# Reading a Helical Interface: A Minibinder on a Nuclease-Related Domain

## How the starting design sits

The target is a nuclease-related domain-containing protein from Paenibacillus. The binder is a 74-residue helical minibinder. Every structure and every effect on binding described here is inferred by computation, not observed in an experiment.

Target sequence: MDKNGKRLLELGSSYIVLHSQRVTAGGSSQVIEHLAIGPNGVFHIRTEGCAGIIRLATEGIQRGEEKGYEDVTGPLYRNEYVVKQKLRSKRLEADVVGLLCFVHPDCRLEGRMPVFTAVRADQLTEVIQSYKPKKLLSVAEVKEIASLMEAGSGRNTG

Starting binder sequence: GESLEQLIRRLRREMSGDNMALEVLMDHLQRVYEEGLPGAREEMKEIVRAMQVVTRKHHKWLPKILEEILEALN

Co-folded model of the target and the binder:
Amino acid sequence: MDKNGKRLLELGSSYIVLHSQRVTAGGSSQVIEHLAIGPNGVFHIRTEGCAGIIRLATEGIQRGEEKGYEDVTGPLYRNEYVVKQKLRSKRLEADVVGLLCFVHPDCRLEGRMPVFTAVRADQLTEVIQSYKPKKLLSVAEVKEIASLMEAGSGRNTG
Amino acid sequence: GESLEQLIRRLRREMSGDNMALEVLMDHLQRVYEEGLPGAREEMKEIVRAMQVVTRKHHKWLPKILEEILEALN
């Protein structure tokens, strides 16, 4: 529906893409905006709508002339945590990669933040497709991981 | 004093595992340490500084060990 959702369709048939997916594991439940699951890993993508010069640092992002940093990384940590815990619950190994994607056409990114990768929307599919994983996933593993995330379940009563 | 490896092990023990961001950061710190590629020291410093930011927000008792690790990385 959003720009990142439409752009992720360009990844092709080797990727399974989930949108607004609730994932529950490790005592946490998070709604993840976008998951892309393919042979080179599990990508969780969060959208930022800021325009202009965006300075990236450990503390978060700083926009233009604003003083101080906005912490935009909390959801990225929580999403990565819950995805990793879900994979661990089924003893599945996969690279898990967090992306902060800036969709405003007038954004310009400077600097970098630890752990997560900030990208412009026009770089999103290239960054995903070019990622070099520690472990390549088979078609069956990709489908299994997608089904696991899509179940929304870390909680069975019985 | 403690070696870098001993400090990382102590950090893992002291984290207790109820903060999602610290758990993710700990996983990344461990991976970078174990891989030992060029640039690892600077990457580890970045991760530890991120842990300091998270720790300040959640008032956990980690600041001393994080400073010790930063010193060991210098």

The binder's second helix does most of the work. Met20, Ala21, Glu23, Val24 and Leu25 lie along a target helix carrying Tyr77, Arg78, Glu80 and Tyr81, and Met20 also reaches target Ser28. His28 hydrogen-bonds to target Glu80 and packs against target Val115. Asp27 forms a salt bridge with target Arg88, and Glu35 forms one with target Lys134. Arg31, however, sits near that same lysine with a matching positive charge.

The third helix adds Glu46, in a salt bridge with target Arg112, and Ala50, against target Pro114. In the loop that follows, Lys57 pairs with target Asp71. Each mutant below is compared with the current lead, which at first is this starting design.

## The second helix along the target's tyrosines

What if two polar contacts on the second helix are rebuilt? This mutant changes Glu23 to Asn and His28 to Tyr. Glu23 packs on target Tyr81; His28 holds target Glu80 and Val115.

Result: the pair is strongly disfavored by the calculation, so the starting design remains the lead. The pose shifts, Asn23 has no lasting contact, and Tyr28 lies on target Tyr81. Binder Val53 gains target Thr58. Losing the hydrogen bond to Glu80 probably contributes.

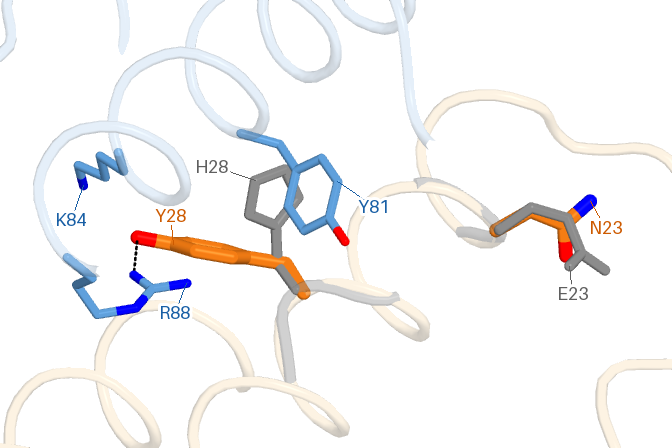
His28 to Tyr and Glu23 to Asn near target Tyr81, Lys84 and Arg88, with old side chains gray, new ones orange and target residues blue. Here and below, any dashes link polar atoms that lie close in one sampled model; the description keeps to bonds found in a majority of the models.

Can the helix take more polarity? The replacements are Met20 to Gln, Glu23 to Asp, Arg31 to Glu and Asn74 to Gln. Met20 covers target Ser28, Arg78 and Tyr81, Glu23 touches Tyr81, Arg31 sits near Lys134, and Asn74, at the chain's end, touches nothing steadily.

Result: the calculation strongly disfavors this mutant, and none of it is kept. The model finds no trustworthy placement, so there are no new contacts to read. Polar Gln20 may suit the tyrosine surface less well than Met, but the four changes cannot be separated.

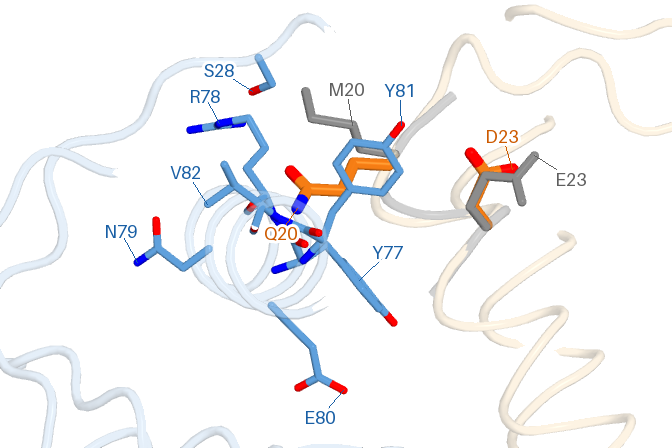
Met20 to Gln and Glu23 to Asp, laid onto the earlier pose, with target Ser28, Tyr77, Arg78, Asn79, Glu80, Tyr81 and Val82.

Does the shape of the greasy side chains matter? Here Met20 becomes Leu and Leu25 becomes Gln. Met20 covers Ser28, Arg78 and Tyr81 on the target, while Leu25 packs on target Tyr77.

Result: strongly disfavored by the calculation; the lead is unchanged. Again no dependable pose emerges. Gln25 puts a polar group where a hydrophobic one met an aromatic ring, a plausible cost, though Leu20 may share the blame.

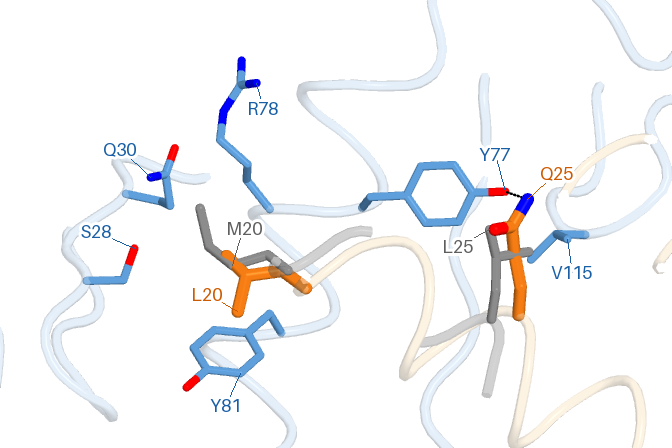
Met20 to Leu and Leu25 to Gln beside target Ser28, Gln30, Tyr77, Arg78, Tyr81 and Val115.

What happens near target Lys134 if a charge is removed and an acid shortened? This mutant carries Arg31 to Tyr and Glu35 to Asp. Arg31 is the like-charged neighbor of Lys134, and Glu35 is its salt-bridge partner.

Result: this combination is strongly disfavored by the calculation, and neither change is carried forward. The binder adopts a different pose: Tyr31 rests on target Gly26 and Gln85, and Asp35 only grazes target Arg88. The lost salt bridge to Lys134 is a likely part of the cost.

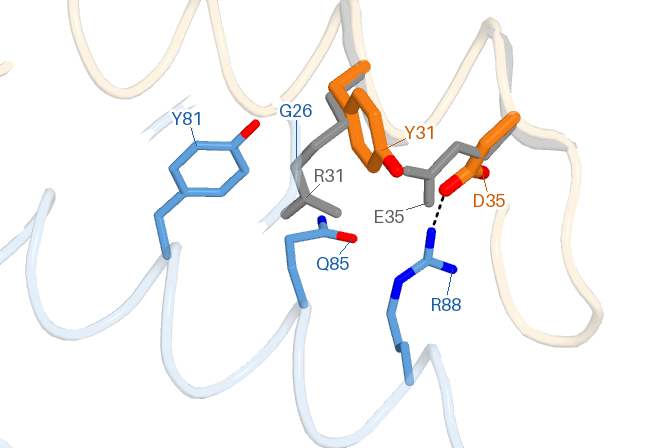
Arg31 to Tyr and Glu35 to Asp, with the old binder laid onto the new pose, near target Gly26, Tyr81, Gln85 and Arg88.

## Where the second and third helices share the load

Can both helices be altered at once? The replacements are Leu25 to Phe, Arg31 to Trp, Glu46 to Pro and Arg49 to Lys. Leu25 packs on target Tyr77, Arg31 lies near Lys134, Glu46 pairs with Arg112, and Arg49 lightly brushes Thr58.

Result: the calculation strongly disfavors the set, leaving the lead in place. No reliable pose is returned. Proline tends to disrupt helices, and Pro46 also removes the charge facing Arg112, so it is a reasonable suspect, though not an isolated one.

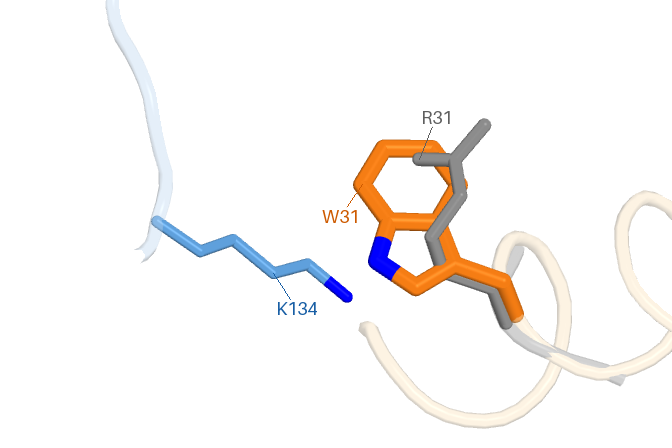
Arg31 to Trp, laid onto the earlier pose, with target Lys134.

How much room and charge does the Tyr77 contact allow? This mutant has Ala21 to Asp, Leu25 to Phe, Asp27 to Glu and Lys57 to Trp. Ala21 and Leu25 both pack on target Tyr77, Asp27 pairs with Arg88, and Lys57 pairs with Asp71.

Result: strongly disfavored by the calculation, with nothing adopted. The model gives no pose worth interpreting. A charged Asp21 in place of a small nonpolar residue against Tyr77 may be costly, but three other edits accompany it.

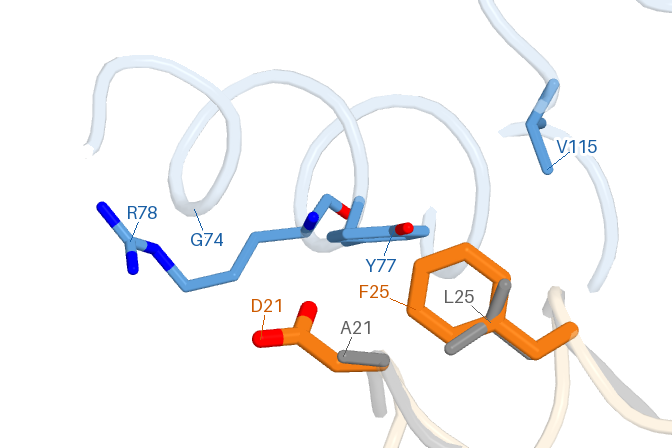
Leu25 to Phe and Ala21 to Asp, laid onto the earlier pose, with target Gly74, Tyr77, Arg78 and Val115.

What if one side chain grows and a neighboring charge flips? Val24 becomes Leu and Asp27 becomes Lys. Val24 nestles among target Tyr77, Glu80 and Tyr81; Asp27 forms the salt bridge with Arg88.

Result: the double replacement is strongly disfavored by the calculation, and the lead stands. No confident arrangement is found. Lys27 would bring positive charge toward the target's Lys84 and Arg88, so repulsion is a likely factor.

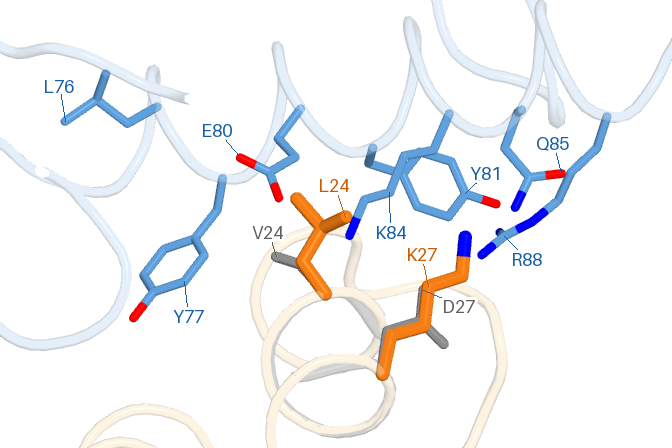
Val24 to Leu and Asp27 to Lys, laid onto the earlier pose, with target Leu76, Tyr77, Glu80, Tyr81, Lys84, Gln85 and Arg88.

Can positions 23 and 24 trade their characters? This mutant sets Glu23 to Val and Val24 to His. Glu23 packs on target Tyr81, and Val24 on Tyr77, Glu80 and Tyr81.

Result: the exchange is strongly disfavored by the calculation; both original residues stay. In a different pose, Val23 finds no steady partner, while His24 hydrogen-bonds to target Asp71 and packs on Asp71, Gly74 and Tyr77. The new polar contact seems not to repay the lost packing on Tyr81.

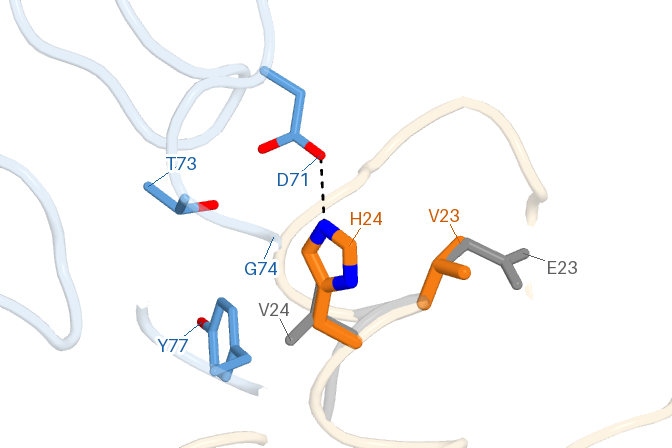
Val24 to His and Glu23 to Val, with the old binder laid onto the new pose, near target Asp71, Thr73, Gly74 and Tyr77.

## The third helix and the loop beyond it

Is it enough to remove the Arg31 charge? The replacements are Arg31 to Ala and Val53 to Ile. Arg31 sits near target Lys134, and Val53 lightly touches target Thr58 and Glu59.

Result: strongly disfavored by the calculation, so the lead does not change. The pose differs, with Ala31 just reaching target Tyr81 and Ile53 packing on target Pro114. These contacts do not explain the size of the drop.

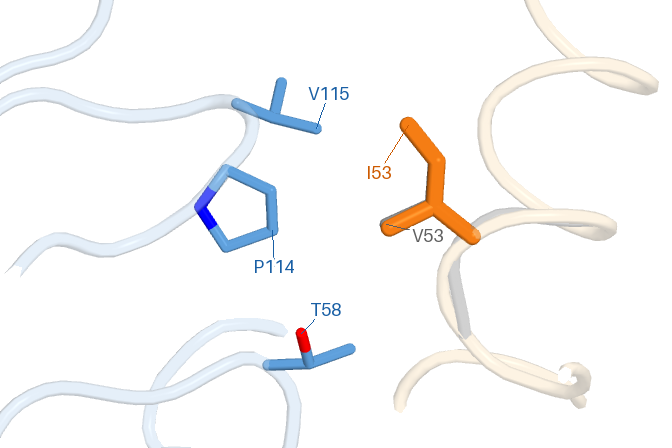
Val53 to Ile, with the old binder laid onto the new pose, near target Thr58, Pro114 and Val115.

Does the edge need its positive charges? This mutant pairs Arg49 to Met with Lys57 to Tyr. Arg49 barely meets target Thr58, whereas Lys57 packs on and forms a salt bridge with target Asp71.

Result: the calculation is neutral, rating the mutant about level with the lead, which is retained. Met49 still brushes Thr58, and Tyr57 has no lasting contact. The Asp71 salt bridge therefore appears to add little to predicted binding, perhaps because it sits at the edge.

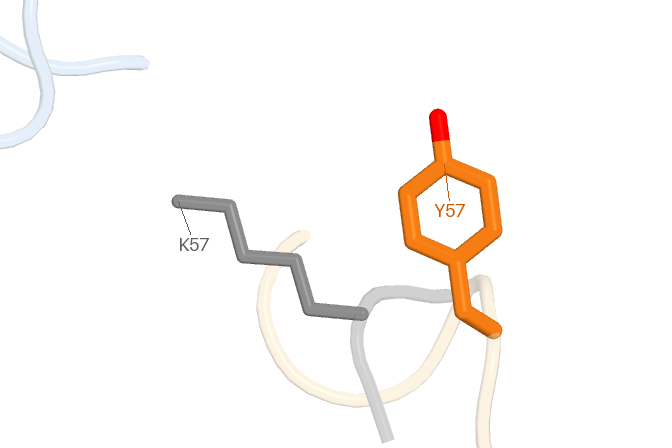
Lys57 to Tyr, with the old binder laid onto the new pose; no target residue is close enough to be drawn.

Is a longer acid at position 27 acceptable? Asp27 to Glu comes with Arg12 to Glu, Val53 to Asn and His59 to Met. Asp27 pairs with target Arg88 and Val53 grazes Thr58 and Glu59, while Arg12, on the first helix, and His59, in the loop, touch nothing steadily.

Result: neither favored nor disfavored by the calculation, and the lead is kept. Glu27 forms its salt bridge with target Lys84 instead, and Asn53 packs on Thr58. Preserving the negative charge likely helps hold the level.

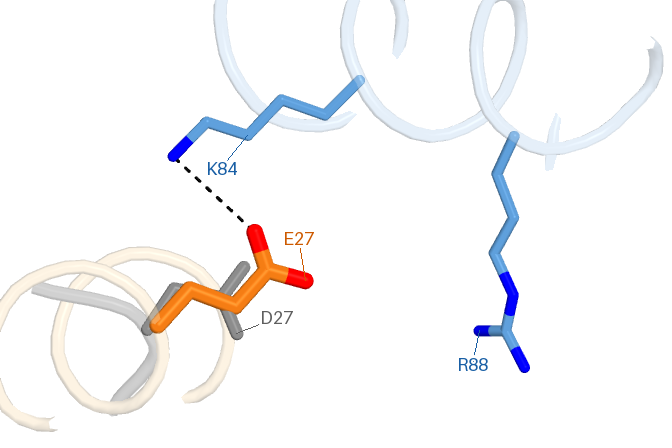
Asp27 to Glu near target Lys84 and Arg88.

What if a helix residue becomes proline while an acid turns greasy? The edits are Val24 to Pro and Glu46 to Ile. Val24 packs on target Tyr77, Glu80 and Tyr81; Glu46 pairs with Arg112.

Result: strongly disfavored by the calculation, and neither edit is retained. The predicted pose cannot be trusted. Proline's tendency to break helices is one likely reason, with the lost charge at position 46 a second candidate.

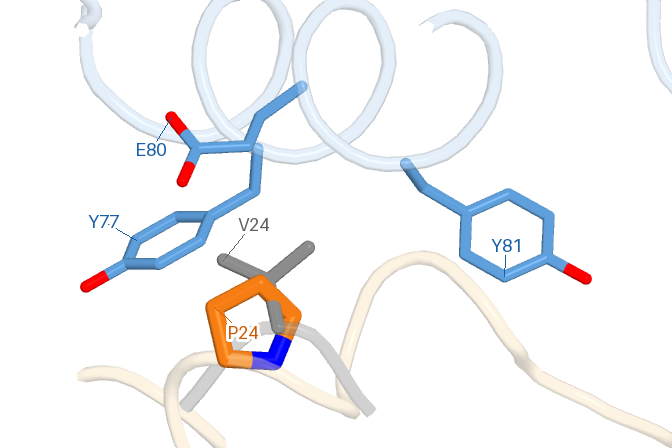
Val24 to Pro beside target Tyr77, Glu80 and Tyr81.

## Several contacts changed together

Can the helix swap both greasy and acidic residues? This mutant combines Met20 to Val, Leu25 to Met, Asp27 to Ser and Glu35 to Tyr. Met20 covers Ser28, Arg78 and Tyr81, Leu25 packs on Tyr77, Asp27 pairs with Arg88, and Glu35 pairs with Lys134.

Result: the calculation strongly disfavors the quartet; the lead holds. No believable pose results. Removing two negative charges that face positive target residues probably hurts, although the smaller Val20 could matter too.

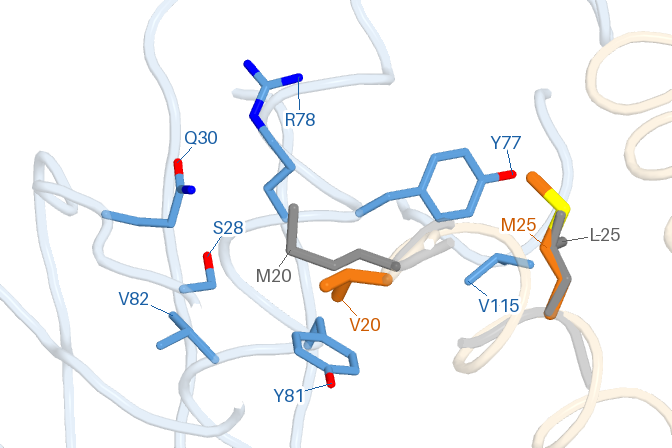
Met20 to Val and Leu25 to Met, laid onto the earlier pose, with target Ser28, Gln30, Tyr77, Arg78, Tyr81, Val82 and Val115.

Do larger aromatic groups grip the tyrosine face more firmly? The replacements are Glu23 to Trp, Leu25 to Phe, Val53 to Ala and Lys57 to Arg. The old residues touch Tyr81, Tyr77, Thr58 with Glu59, and Asp71, respectively.

Result: plainly disfavored by the calculation, so the lead stays put. Trp23 covers target Tyr81, Lys84 and Arg88, and Phe25 covers Tyr77 and Val115. Ala53 barely meets Thr58, and Arg57 has no steady contact. Asp27 and His28 now engage Lys84, while Met20 loses Ser28 and Asp27 loses Arg88. The contacts, many of them gains, do not clearly explain the decline.

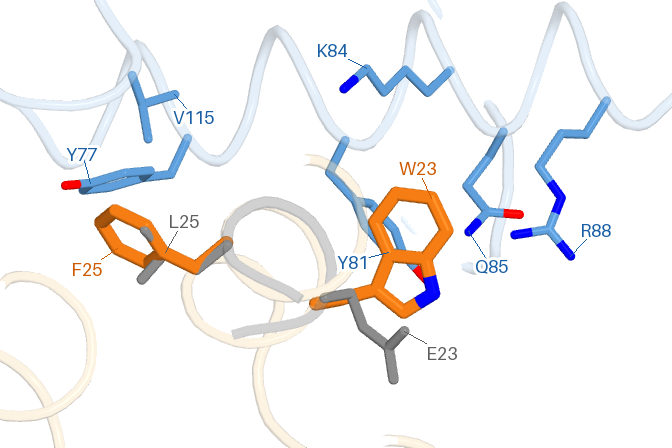
Glu23 to Trp and Leu25 to Phe near target Tyr77, Tyr81, Lys84, Gln85, Arg88 and Val115.

What does a charge do in place of Ala50? Ala50 to Lys joins Met20 to Asn, Arg49 to Glu and Lys57 to Arg. Ala50 packs on target Pro114, Met20 on Ser28, Arg78 and Tyr81, and Lys57 on Asp71; Arg49 only brushes Thr58.

Result: the mutant is plainly disfavored by the calculation and is set aside. In a different pose, Lys50 forms a salt bridge with target Glu80 and packs on Val115, but crowds the like-charged Lys84. Asn20 only skims Asp71, and residues 49 and 57 hold nothing. The loss of Met20's hydrophobic cover is a likely contributor.

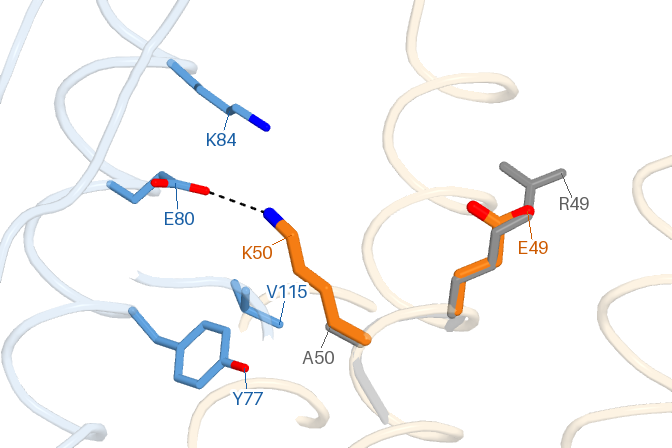
Ala50 to Lys and Arg49 to Glu, with the old binder laid onto the new pose, near target Tyr77, Glu80, Lys84 and Val115.

Can uncharged polar groups stand in across both helices? This mutant has Ala21 to Gln, Asp27 to Tyr, Glu46 to Gln and Ala50 to Gln. The old residues meet Tyr77, Arg88, Arg112 and Pro114 in turn.

Result: strongly disfavored by the calculation, with no edit kept. Gln21 stays on target Tyr77, Tyr27 packs on Lys84, Gln46 moves to Pro114, and Gln50 hydrogen-bonds to the backbone of Thr58. Elsewhere, Arg31 reaches Tyr131, Glu34 pairs with Lys134, His28 packs on Glu80, and Met20 loses Ser28. The missing salt bridges to Arg88 and Arg112 may outweigh these gains.

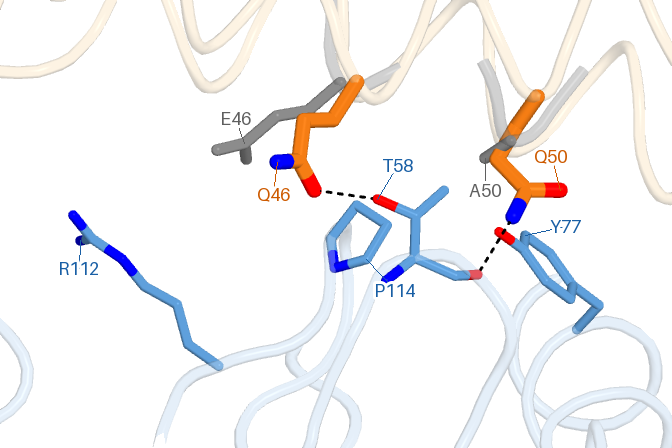
Ala50 to Gln and Glu46 to Gln near target Thr58, Tyr77, Arg112 and Pro114.

## The lysine end and the outer surface

Does a shorter acid still serve target Lys134? Glu35 to Asp returns, this time with Trp61 to Tyr on the fourth helix. Glu35 forms the salt bridge with Lys134, and Trp61 has no steady target contact.

Result: favored by the calculation. Both replacements carry forward in a new current lead. Asp35 keeps the salt bridge, and Tyr61 still touches nothing steadily, so the contacts do not show where the gain comes from.

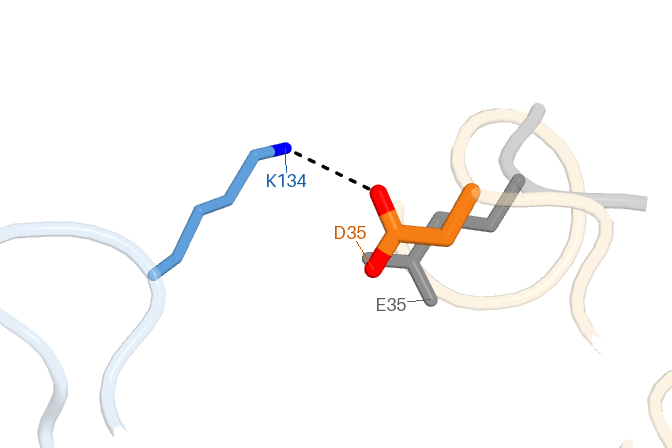
Glu35 to Asp with target Lys134.

What if the charge at position 31 is reversed? Arg31 to Glu is joined by Glu5 to Lys, Gln52 to Ile and His59 to Asp. In the current lead, Arg31 pairs with target Asp95 while also crowding Lys134; the other three have no steady target contact.

Result: the calculation favors this mutant, and all four replacements join the lead. Glu31 forms a salt bridge with target Lys134, the others still touch nothing steadily, and Lys57 no longer packs on Asp71. Turning a like-charge clash into an attraction is a likely help, but its share is not isolated.

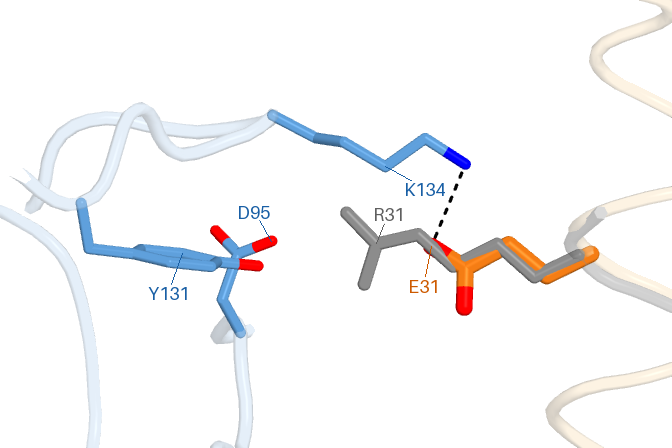
Arg31 to Glu near target Asp95, Tyr131 and Lys134.

Can an aromatic group replace the new acid? The edits are Glu31 to Trp and Glu46 to Asp. Glu31 pairs with target Lys134, and Glu46 with target Arg112.

Result: strongly disfavored by the calculation; the lead keeps both glutamates. The pose shifts, Trp31 packs on target Ala25, Gly26 and Gln85, and Asp46 makes no steady contact. Met20 loses Ser28, and Asp27 loses Lys84. Giving up two salt bridges is the likeliest cost.

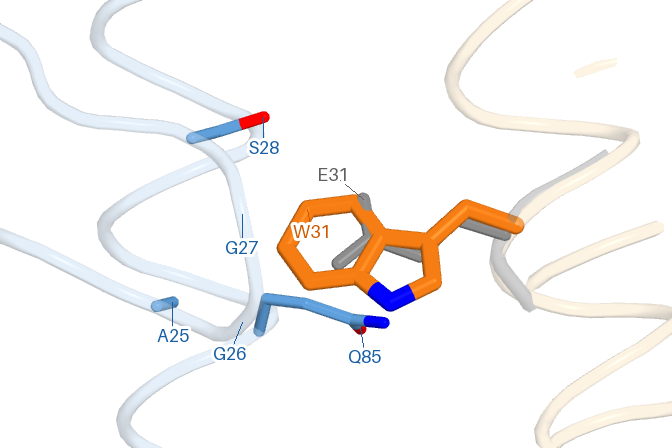
Glu31 to Trp, with the old binder laid onto the new pose, near target Ala25, Gly26, Gly27, Ser28 and Gln85.

## The finished interface

The overall best is the lead carrying Glu5 to Lys, Arg31 to Glu, Glu35 to Asp, Gln52 to Ile, His59 to Asp and Trp61 to Tyr. It is favored over the starting design by the calculation, and its modelled pose is confident.

Final binder sequence: GESLKQLIRRLRREMSGDNMALEVLMDHLQEVYEDGLPGAREEMKEIVRAMIVVTRKHDKYLPKILEEILEALN

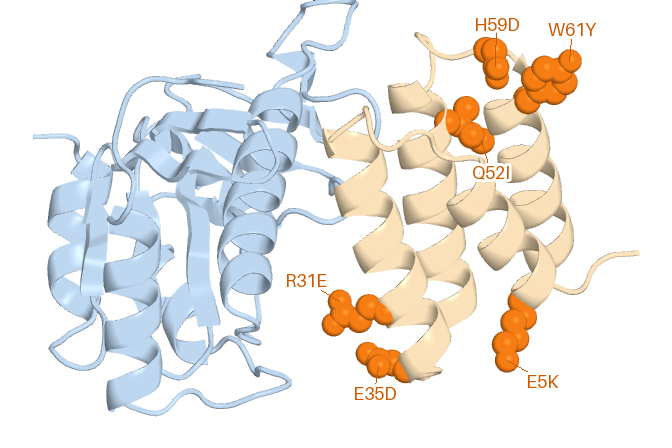
The whole final complex, with the target pale blue, the binder pale orange and the side chains that differ from the start shown as orange spheres.

## What this target wants from a binder

The predictions favor a second helix with a compact, mostly nonpolar face against target Tyr77 and Tyr81: Met20, Ala21, Val24 and Leu25. No substitute tried at these positions enters the lead, whether polar, larger or merely reshaped, but each is tested alongside other edits. Glu23 and His28 also look best left alone, with the same caution.

Around that face, the predictions favor negative charge opposite the target's positive residues. Position 27 suits an acid facing Lys84 and Arg88, and Asp or Glu seems acceptable. Positions 31 and 35 suit acids facing Lys134, though both Glu31 and Asp35 also appear in disfavored combinations, so company matters. Glu46 faces Arg112, and even the shorter Asp loses that contact in the one mutant that carries it.

On the third helix, small Ala50 is favored against Pro114, while position 53 tolerates Asn in one neutral mutant. Lys57 seems dispensable, since Tyr there is neutral beside Met49. What the predictions advise against is proline within the contacting helices, positive charge near Lys84, Arg88 or Lys134, and counting new contacts as proof of stronger predicted binding. Changes away from the interface accompany both gains, but their own effects remain unresolved.